Client: The target is a death domain-containing protein from Unionidae.

Target sequence: MADVGLTKRDMDLFNRAPTDQELLKLSKCVARWWELAKELGLSDAKIAQIKADHNLSVVEQCYQALKAWKNDQYGKDEGKLGRLVLACKEASVDQAEVEKIFNSTQD

Starting binder sequence: SRRAVRLLRRDLRRWRYFSRRMKRLMIRVFAEVVEEEGYEADTDDEYEQAIAMFIYFVYQFIGGRNLSEAEEARVMRRLLRNIIAYLRA

Modelled complex:
């Protein structure tokens, strides 16, 4: 019987990695990316490094922060989509944009 | 453990989608199930993974439903037990 509990598929979906295309789309929707980066666990030093390395483009700064987070999951190889979605909600990213990006991945 | 519950409490303080009642229920159920299952993790990151999944799936499976508090608690317990089993696999 399918109950209201989780299936393995539901848990696997939470744990899939967002694609680089999804991260790029998201980075175009995030104004205060350093708040999102902090929610994802990036250090202040890493945030400062990204600002310095990409000082001409806030979108590129955000994308690099998301890529750093995605690639920083040692032993897991991938960032987790569900953690990104939660971090976006905590950092007050526009949820309509978040749903649009991650629900449109079928393309 | 007390550390897992403290981490959940911290994470829920900033979460805007749940009422104070729902947050208190989540904390109570989480503490009960973690104790009942003897769930122990080696790192804060492992606890935070379980917590993130719990918050996410409570939002996904309970949000918008017209459930009694008893029904909410039953769903939460089942979700968390499934999460713990998944993480132990």
């Amino acid at each position: 019987m399918a109950d209201v509990g989780l299936t393995k598929r539901d848990m696997d979906l939470f744990n899939r990695a967002p694609t680089d295309q999804e991260l790029l789309k998201l980075s175009k929707c995030v104004a205060r990316w350093w708040e999102l980066a902090k929610e994802l666990g990036l250090s202040d030093a890493k945030i400062a490094q990204i600002k310095a390395d990409h000082n001409l483009s806030v979108v590129e700064q955000c994308y690099q922060a998301l890529k750093a987070w995605k690639n920083d999951q040692y032993g897991k190889d991938e960032g987790k989509l569900g953690r990104l979605v939660l971090a976006c909600k905590e950092a007050s990213v526009d949820q309509a944009e978040v749903e649009k990006i991650f629900n449109s991945t079928q393309d | 453990s007390r550390r897992a519950v403290r981490l959940l409490r911290r994470d829920l303080r900033r979460w805007r989608y749940f009422s104070r009642r729902m947050k208190r229920l989540m904390i109570r159920v989480f503490a009960e199930v973690v104790e009942e299952e003897g769930y122990e993790a080696d790192t804060d990151d492992e606890y935070e993974q379980a917590i993130a999944m719990f918050i996410y799936f409570v939002y996904q499976f309970i949000g918008g439903r017209n459930l009694s508090e008893a029904e909410e608690a039953r769903v939460m317990r089942r979700l968390l037990r499934n999460i713990i089993a998944y993480l132990r696999a």

Consultant: All structures and binding changes here are computed predictions of each variant's interface, not measurements.

Client: The first step is E48R/Y86W. Binder Glu48 grazes target Arg83, while binder Tyr86 rests on target Met11 and hydrogen-bonds to Asp12 and Asn15. Do we lose affinity?

Consultant: No, predicted affinity is kept. Trp86 holds on to Met11 and the Asp12 bond, and now lies against Asn15, so either aromatic seems to serve. Arg48 comes near the like charge of target Lys76, without an evident net cost. The starting design remains the parent.

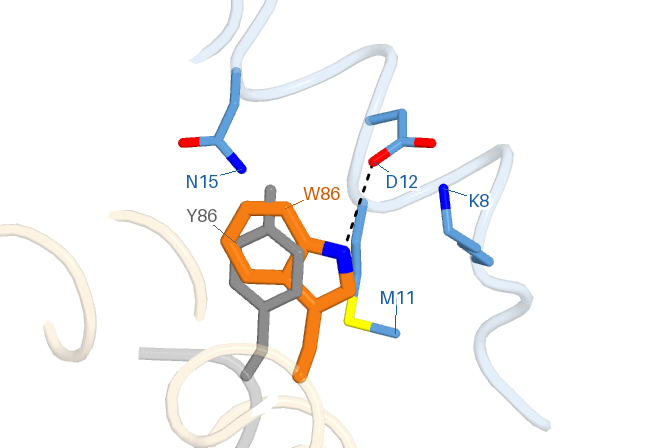
Y86W beside target Met11, Asp12 and Asn15, with the old side chain gray, the new one orange and target residues blue. Dashes in these pictures mark polar contacts in a single prediction; a bond that most other predictions lack is treated as absent in the text.

Client: In binder helix 1, Arg14 forms a salt bridge with target Glu39; in helix 3, Ala52 touches target Arg83. How does R14Y/A52I compare with the parent?

Consultant: It matches the parent closely in predicted affinity and is not kept. Tyr14 lies against Glu39 and hydrogen-bonds to its side chain and backbone, perhaps making up for the salt bridge. Ile52 reaches target Phe14, Arg83 and Leu86, and binder Tyr59 gains a bond to target Gln95, with no overall benefit.

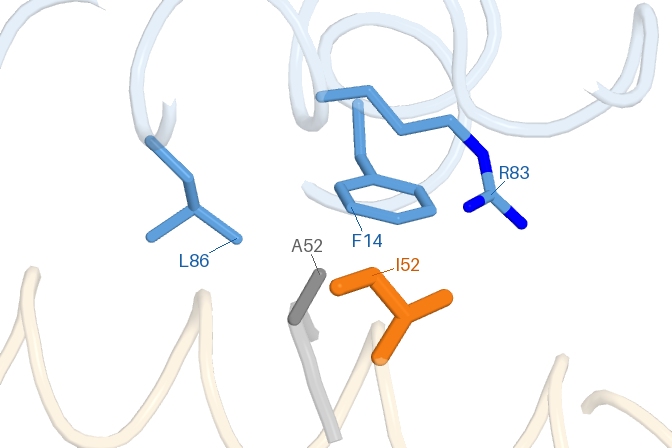
A52I with target Phe14, Arg83 and Leu86.

Client: Binder Tyr56 sits against target Phe14, Gly82, Val85 and Leu86, and Leu79, in binder helix 4, against target Leu6. Would Y56L/L79R help or hurt?

Consultant: Hurt, by the prediction, so the parent stays. The variant cannot be placed reliably, leaving its contacts unknown. A charged arginine beside nonpolar Leu6 is a plausible cause, but this step cannot separate the edits.

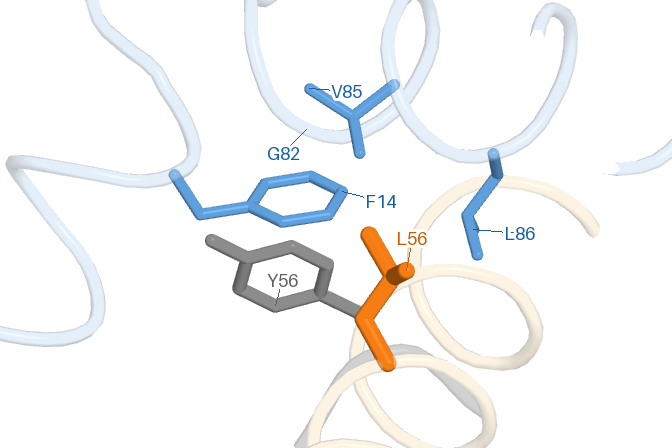
Y56L overlaid on the parent's pose, with target Phe14, Gly82, Val85 and Leu86.

Client: Binder loop residue Trp15 lies on target Leu86 and Glu90, while binder Gln49 only brushes target Asn15, Lys80 and Arg83. Might W15R/Q49K bind more poorly?

Consultant: No, similar binding is expected, and the parent stands. Arg15 keeps Glu90 but leaves Leu86, while Lys49 hydrogen-bonds to Asn15 and the backbone of target Phe14. Binder Tyr17 also loses its contact with target Lys89. The new polar bonds may offset the lost packing.

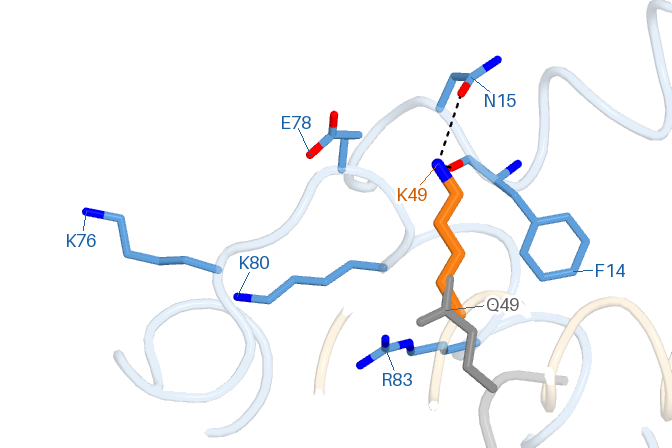
Q49K with target Phe14, Asn15, Lys80 and Arg83.

Client: In binder helix 4, Val75 touches target Val4 and Arg78 pairs with target Asp3. If we make V75I/R78Q, do we lose affinity?

Consultant: No, modelled affinity holds, though neither edit is carried forward. Ile75 still meets Val4, while Gln78 gives up the salt bridge and merely skims that valine. This suggests the charge pair near the target's N-terminus contributes little.

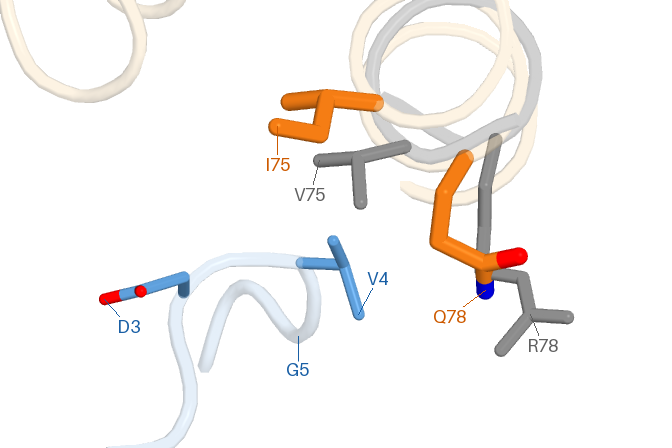
V75I/R78Q with target Asp3, Val4 and Gly5.

Client: W15Y/Y56T replaces the binder's tryptophan on target Leu86 and Glu90, and its tyrosine on target Phe14, Gly82, Val85 and Leu86. How does that compare with the parent?

Consultant: Predicted binding is about level, so the parent is unchanged. Tyr15 retains both contacts and adds a hydrogen bond to target Arg83. The smaller Thr56 still reaches Phe14 and Leu86, so a ring at binder position 56 appears dispensable, at least in this pairing.

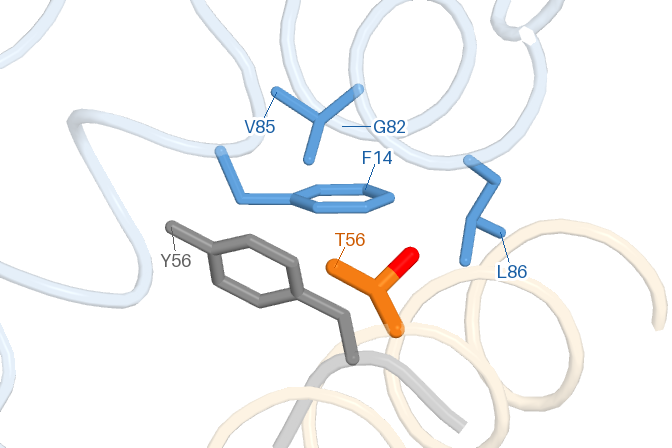
Y56T with target Phe14, Gly82, Val85 and Leu86.

Client: Would Q49M/R65K help or hurt? Binder Gln49 is at the fringe of target Asn15, Lys80 and Arg83, and Arg65, in a binder loop, has no consistent partner.

Consultant: Neither, really, in the prediction, and we keep the parent. Met49 only grazes Asn15 and Lys80, and Lys65 finds no lasting contact. Both side chains are probably too loosely engaged to matter.

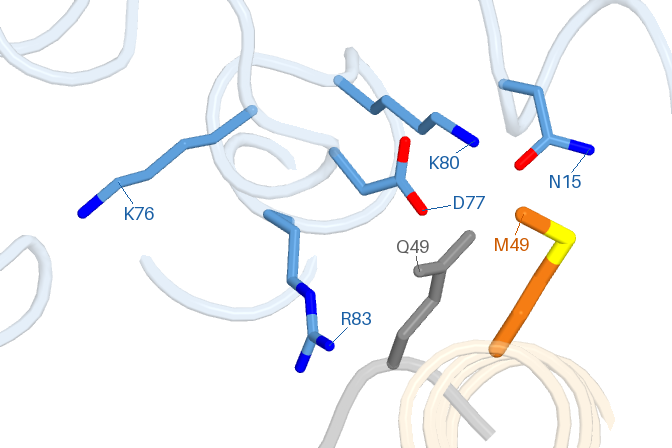
Q49M with target Asn15, Lys80 and Arg83.

Client: In the loop after binder helix 1, Arg16 hydrogen-bonds to target Ser92 and Tyr17 leans on target Lys89. Might R16S/Y17F bind more poorly?

Consultant: No, it is predicted to bind far better and becomes the parent. Ser16 hydrogen-bonds to target Glu90 through both backbone and side chain, and Phe17 spreads across target Leu86, Lys89 and Glu90. Binder Tyr59 also gains a bond to target Gln95. A small polar residue beside a ring without a hydroxyl may let the loop settle against this helix, though neither edit can take sole credit.

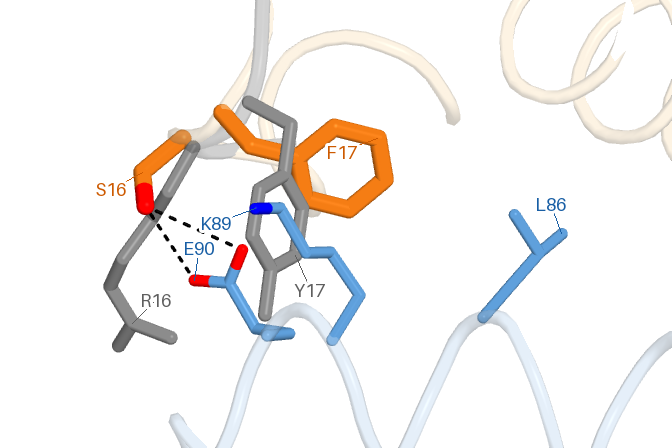
R16S/Y17F with target Leu86, Lys89 and Glu90, the old binder overlaid on the new pose.

Client: Binder Trp15 now covers target Leu86, Ala87 and Glu90, beside Phe17 on Leu86, Lys89 and Glu90. If we make W15Y/F17Q, do we lose affinity?

Consultant: Yes, predicted affinity falls sharply, and the edits are dropped. Tyr15 loses Ala87, Gln17 scarcely reaches Lys89, and binder Arg14 lets go of target Glu39. Since W15Y is tolerated in an earlier pairing, the likelier cause is replacing Phe17's nonpolar ring with a polar amide.

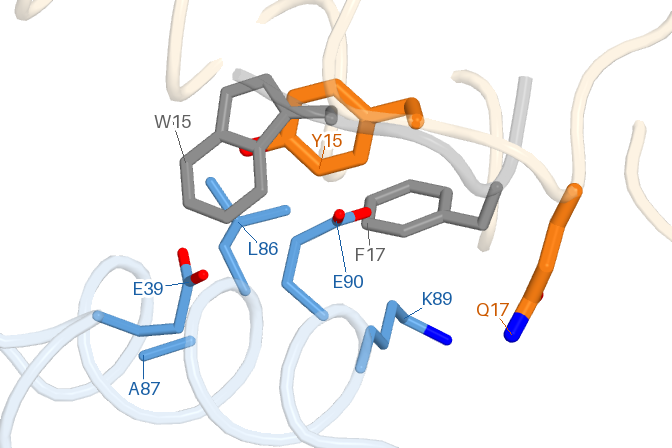
W15Y/F17Q with target Glu39, Leu86, Ala87, Lys89 and Glu90.

Client: Binder Arg14 holds target Glu39 by a salt bridge and a bond to its backbone, and binder Ile83 rests on target Leu6. How does R14K/I83R compare with the parent?

Consultant: It falls far short in predicted binding and is set aside. No dependable bound arrangement emerges, so contacts cannot explain the loss. Lys14 preserves the charge, whereas Arg83 would bring one to a hydrophobic contact, which makes I83R my unproven suspect.

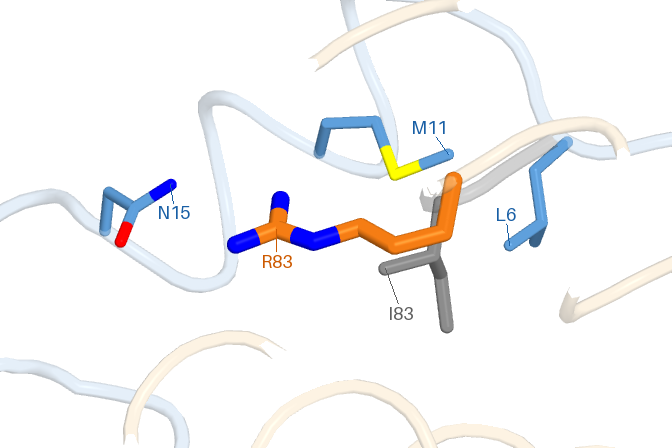
I83R overlaid on the parent's pose, with target Leu6, Met11 and Asn15.

Client: In binder helix 3, Gln49 skims target Asn15, Lys80 and Arg83, and Ile55 meets target Leu86. Would Q49L/I55A help or hurt?

Consultant: Neither, as modelled, so the parent stays. Leu49 finds target Glu78 and Ala55 still touches Leu86, although binder Trp15 loses target Ala87 and Glu90. Binder position 55 seems to need little bulk here.

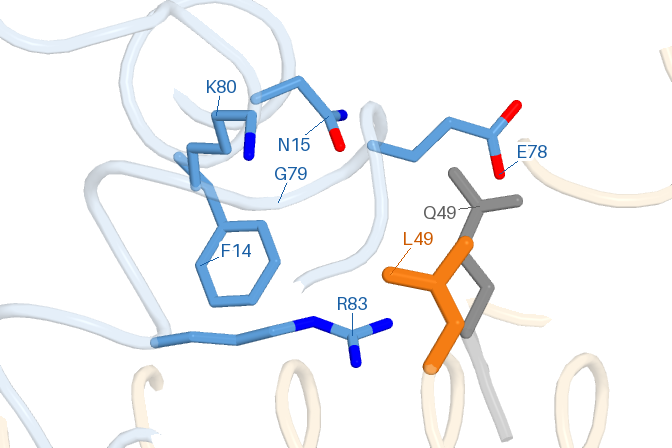
Q49L with target Asn15, Glu78, Lys80 and Arg83.

Client: R14N/A52W changes the binder's arginine on target Glu39 and its alanine just within reach of target Phe14, Arg83 and Leu86. Might it bind more poorly?

Consultant: Yes, poorer binding is expected, and it is not kept. Asn14 leaves Glu39 and only brushes target Glu90. Trp52 lies on Arg83 and Leu86, while binder Trp15 loses target Ala87. Asparagine may be too short to reach Glu39, though the bulky tryptophan could also contribute.

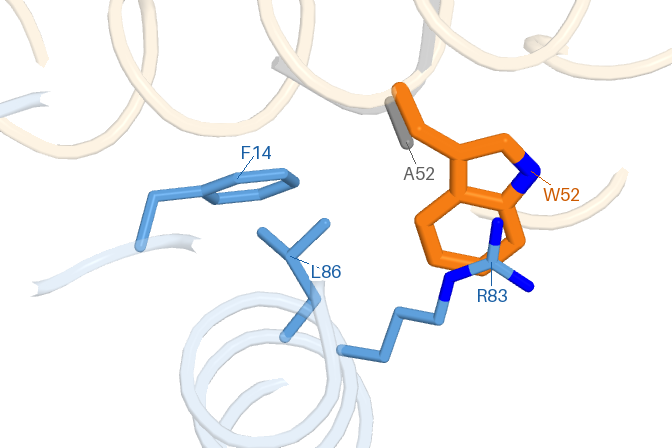
A52W with target Phe14, Arg83 and Leu86.

Client: Farther along binder helix 3, Tyr59 touches target Leu86 and Lys89 and bonds to Gln95, while Phe61 sits on target Leu6. Do we lose affinity with Y59D/F61R?

Consultant: No, we gain predicted affinity, and this becomes the parent. Asp59 forms a salt bridge with Lys89. Arg61 forms another with target Asp10, lies along Val4 and hydrogen-bonds to the Gly5 backbone. Binder Arg78 also regains its bridge to target Asp3. Matching the local charges probably outweighs the lost aromatic contacts, but each edit's share is unknown.

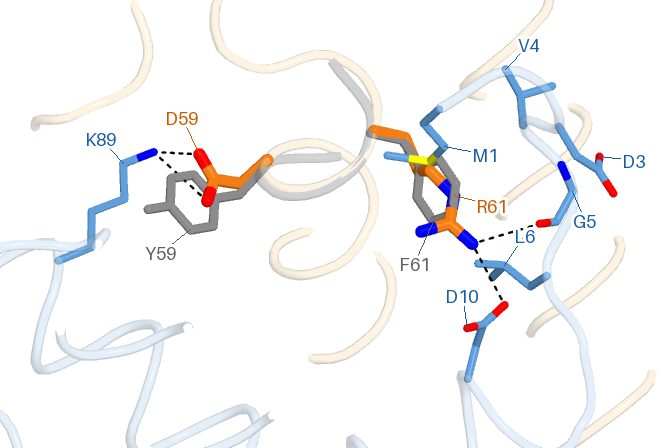
Y59D/F61R with target Val4, Gly5, Leu6, Asp10 and Lys89.

Client: Binder Phe17 covers target Leu86, Lys89 and Glu90, and binder Asp59 pairs with that lysine. How does F17Q/D59Y compare with the new parent?

Consultant: Its computed affinity is far lower, so both edits are discarded. Gln17 makes only glancing contact with Lys89 and Glu90. Tyr59 returns to Leu86 and Lys89 without a salt bridge, and binder Arg14 loses its bridge to target Glu39. Both variants containing F17Q drop steeply, which points to the ring, although neither isolates it.

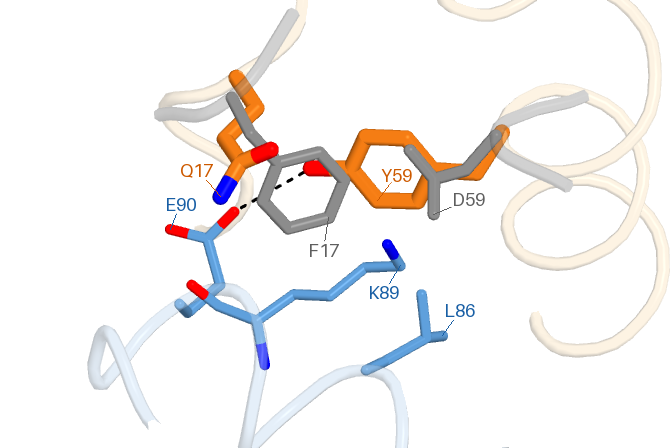
F17Q/D59Y with target Leu86, Lys89 and Glu90.

Client: Binder Met53 nestles against target Met11 and Phe14, and binder Asp59 bridges to target Lys89. Would M53E/D59E help or hurt?

Consultant: It is predicted to hurt, and the parent stands. Glu59 keeps the bridge. Glu53 keeps both neighbors and bonds to target Asn15, but binder Tyr86 trades its bonds to target Asp12 and Asn15 for contacts with Leu6. The cost may come from that rearrangement or from holding a carboxylate against a nonpolar patch.

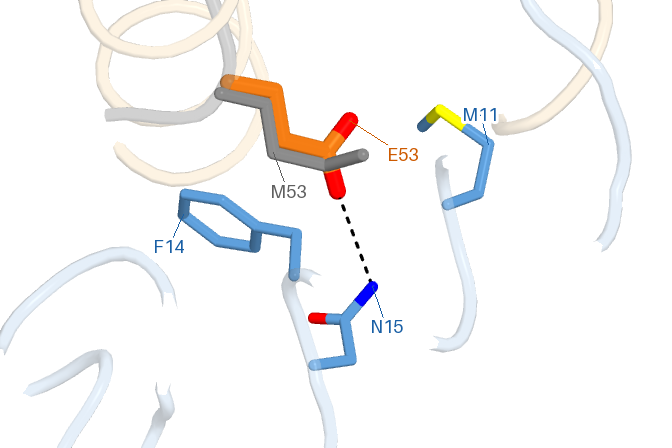
M53E with target Met11, Phe14 and Asn15.

Client: Binder Ala52 lightly touches target Phe14, Arg83 and Leu86, and binder Asp59 still pairs with target Lys89. Might A52G/D59R bind more poorly?

Consultant: Yes, much poorer binding is expected, so neither edit stays. Arg59 puts a positive charge beside Lys89, Gly52 only grazes Phe14, and binder Arg78 loses its bridge to target Asp3. Repulsion is a likely cause, and glycine may also loosen the helix.

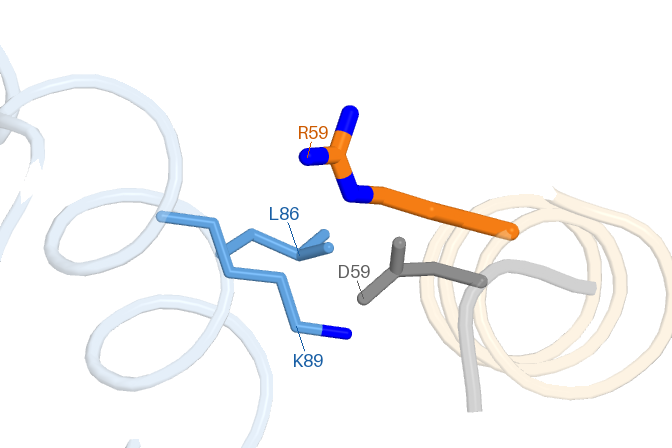
D59R with target Leu86 and Lys89.

Client: Binder Leu79 and Asn82 both lie against target Leu6, and Asn82 bonds to its backbone. If we make L79I/N82R, do we lose affinity?

Consultant: No, predicted affinity is about the same, and the parent is retained. Ile79 and Arg82 preserve those contacts, though binder Ile83 slips off Leu6. Keeping a nonpolar side chain and a hydrogen-bond donor in place seems sufficient.

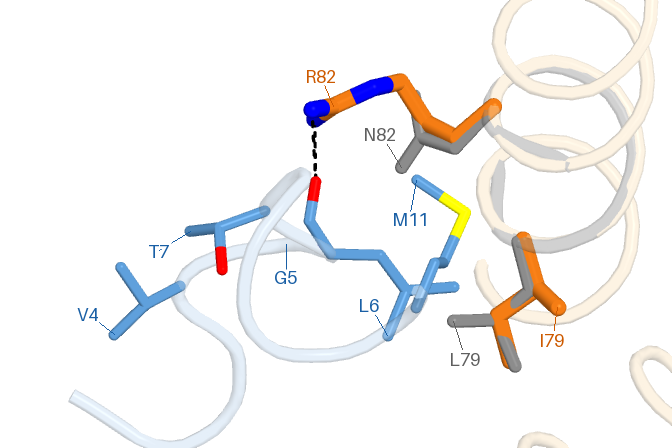
L79I/N82R with target Gly5, Leu6 and Thr7.

Client: How does R14N/A52Q compare with the parent, where binder Arg14 grips target Glu39 and binder Ala52 brushes target Phe14, Arg83 and Leu86?

Consultant: It falls short in predicted affinity and is not adopted. Asn14 again leaves Glu39, while Gln52 touches the same neighbors as faintly as alanine. Both R14N variants lose ground, whereas the earlier Tyr14 variant keeps Glu39 and holds level. Reaching that glutamate may therefore matter more than carrying a charge.

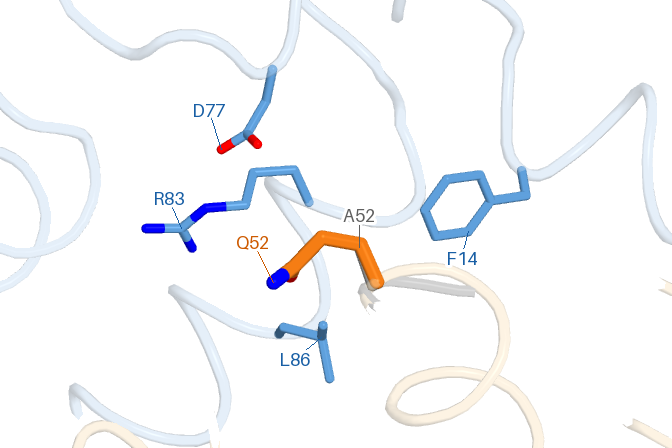
A52Q with target Phe14, Arg83 and Leu86.

Client: Which design ranks best overall?

Consultant: The one carrying R16S/Y17F/Y59D/F61R. Its interface is confidently modelled, and it is predicted to bind far better than the start.

Its sequence: SRRAVRLLRRDLRRWSFFSRRMKRLMIRVFAEVVEEEGYEADTDDEYEQAIAMFIYFVDQRIGGRNLSEAEEARVMRRLLRNIIAYLRA

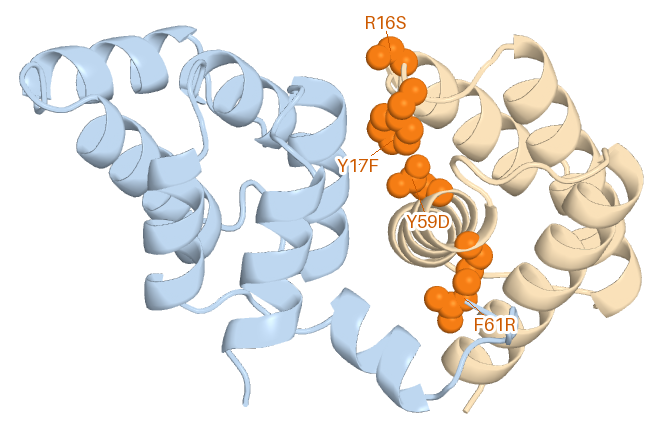
The whole final complex, with the target pale blue, the binder pale orange and side chains that differ from the start as orange spheres.

Client: What does this target want from a binder?

Consultant: The predictions favor a binder loop fitted against target Leu86, Lys89 and Glu90, with a nonpolar ring at position 17 and a small hydrogen-bonding residue at 16. They also favor a side chain at 14 long enough to bond to target Glu39, and complementary charges on helix 3: Asp59 for target Lys89 and Arg61 for target Asp10.

The favored hydrophobic contacts put binder Met53, Tyr56 and Phe57 across target Met11, Phe14 and Leu86, and binder Leu79 and Ile83 on target Leu6. Binder positions 49, 55, 75, 78 and 82 look more forgiving, and 56 can be smaller.

Because the edits come in pairs, single-position rules are inferences. With that limit, the predictions argue against binder glutamine at 17, asparagine at 14, an acid at 53, a positive charge at 59, and arginine at 79 or 83.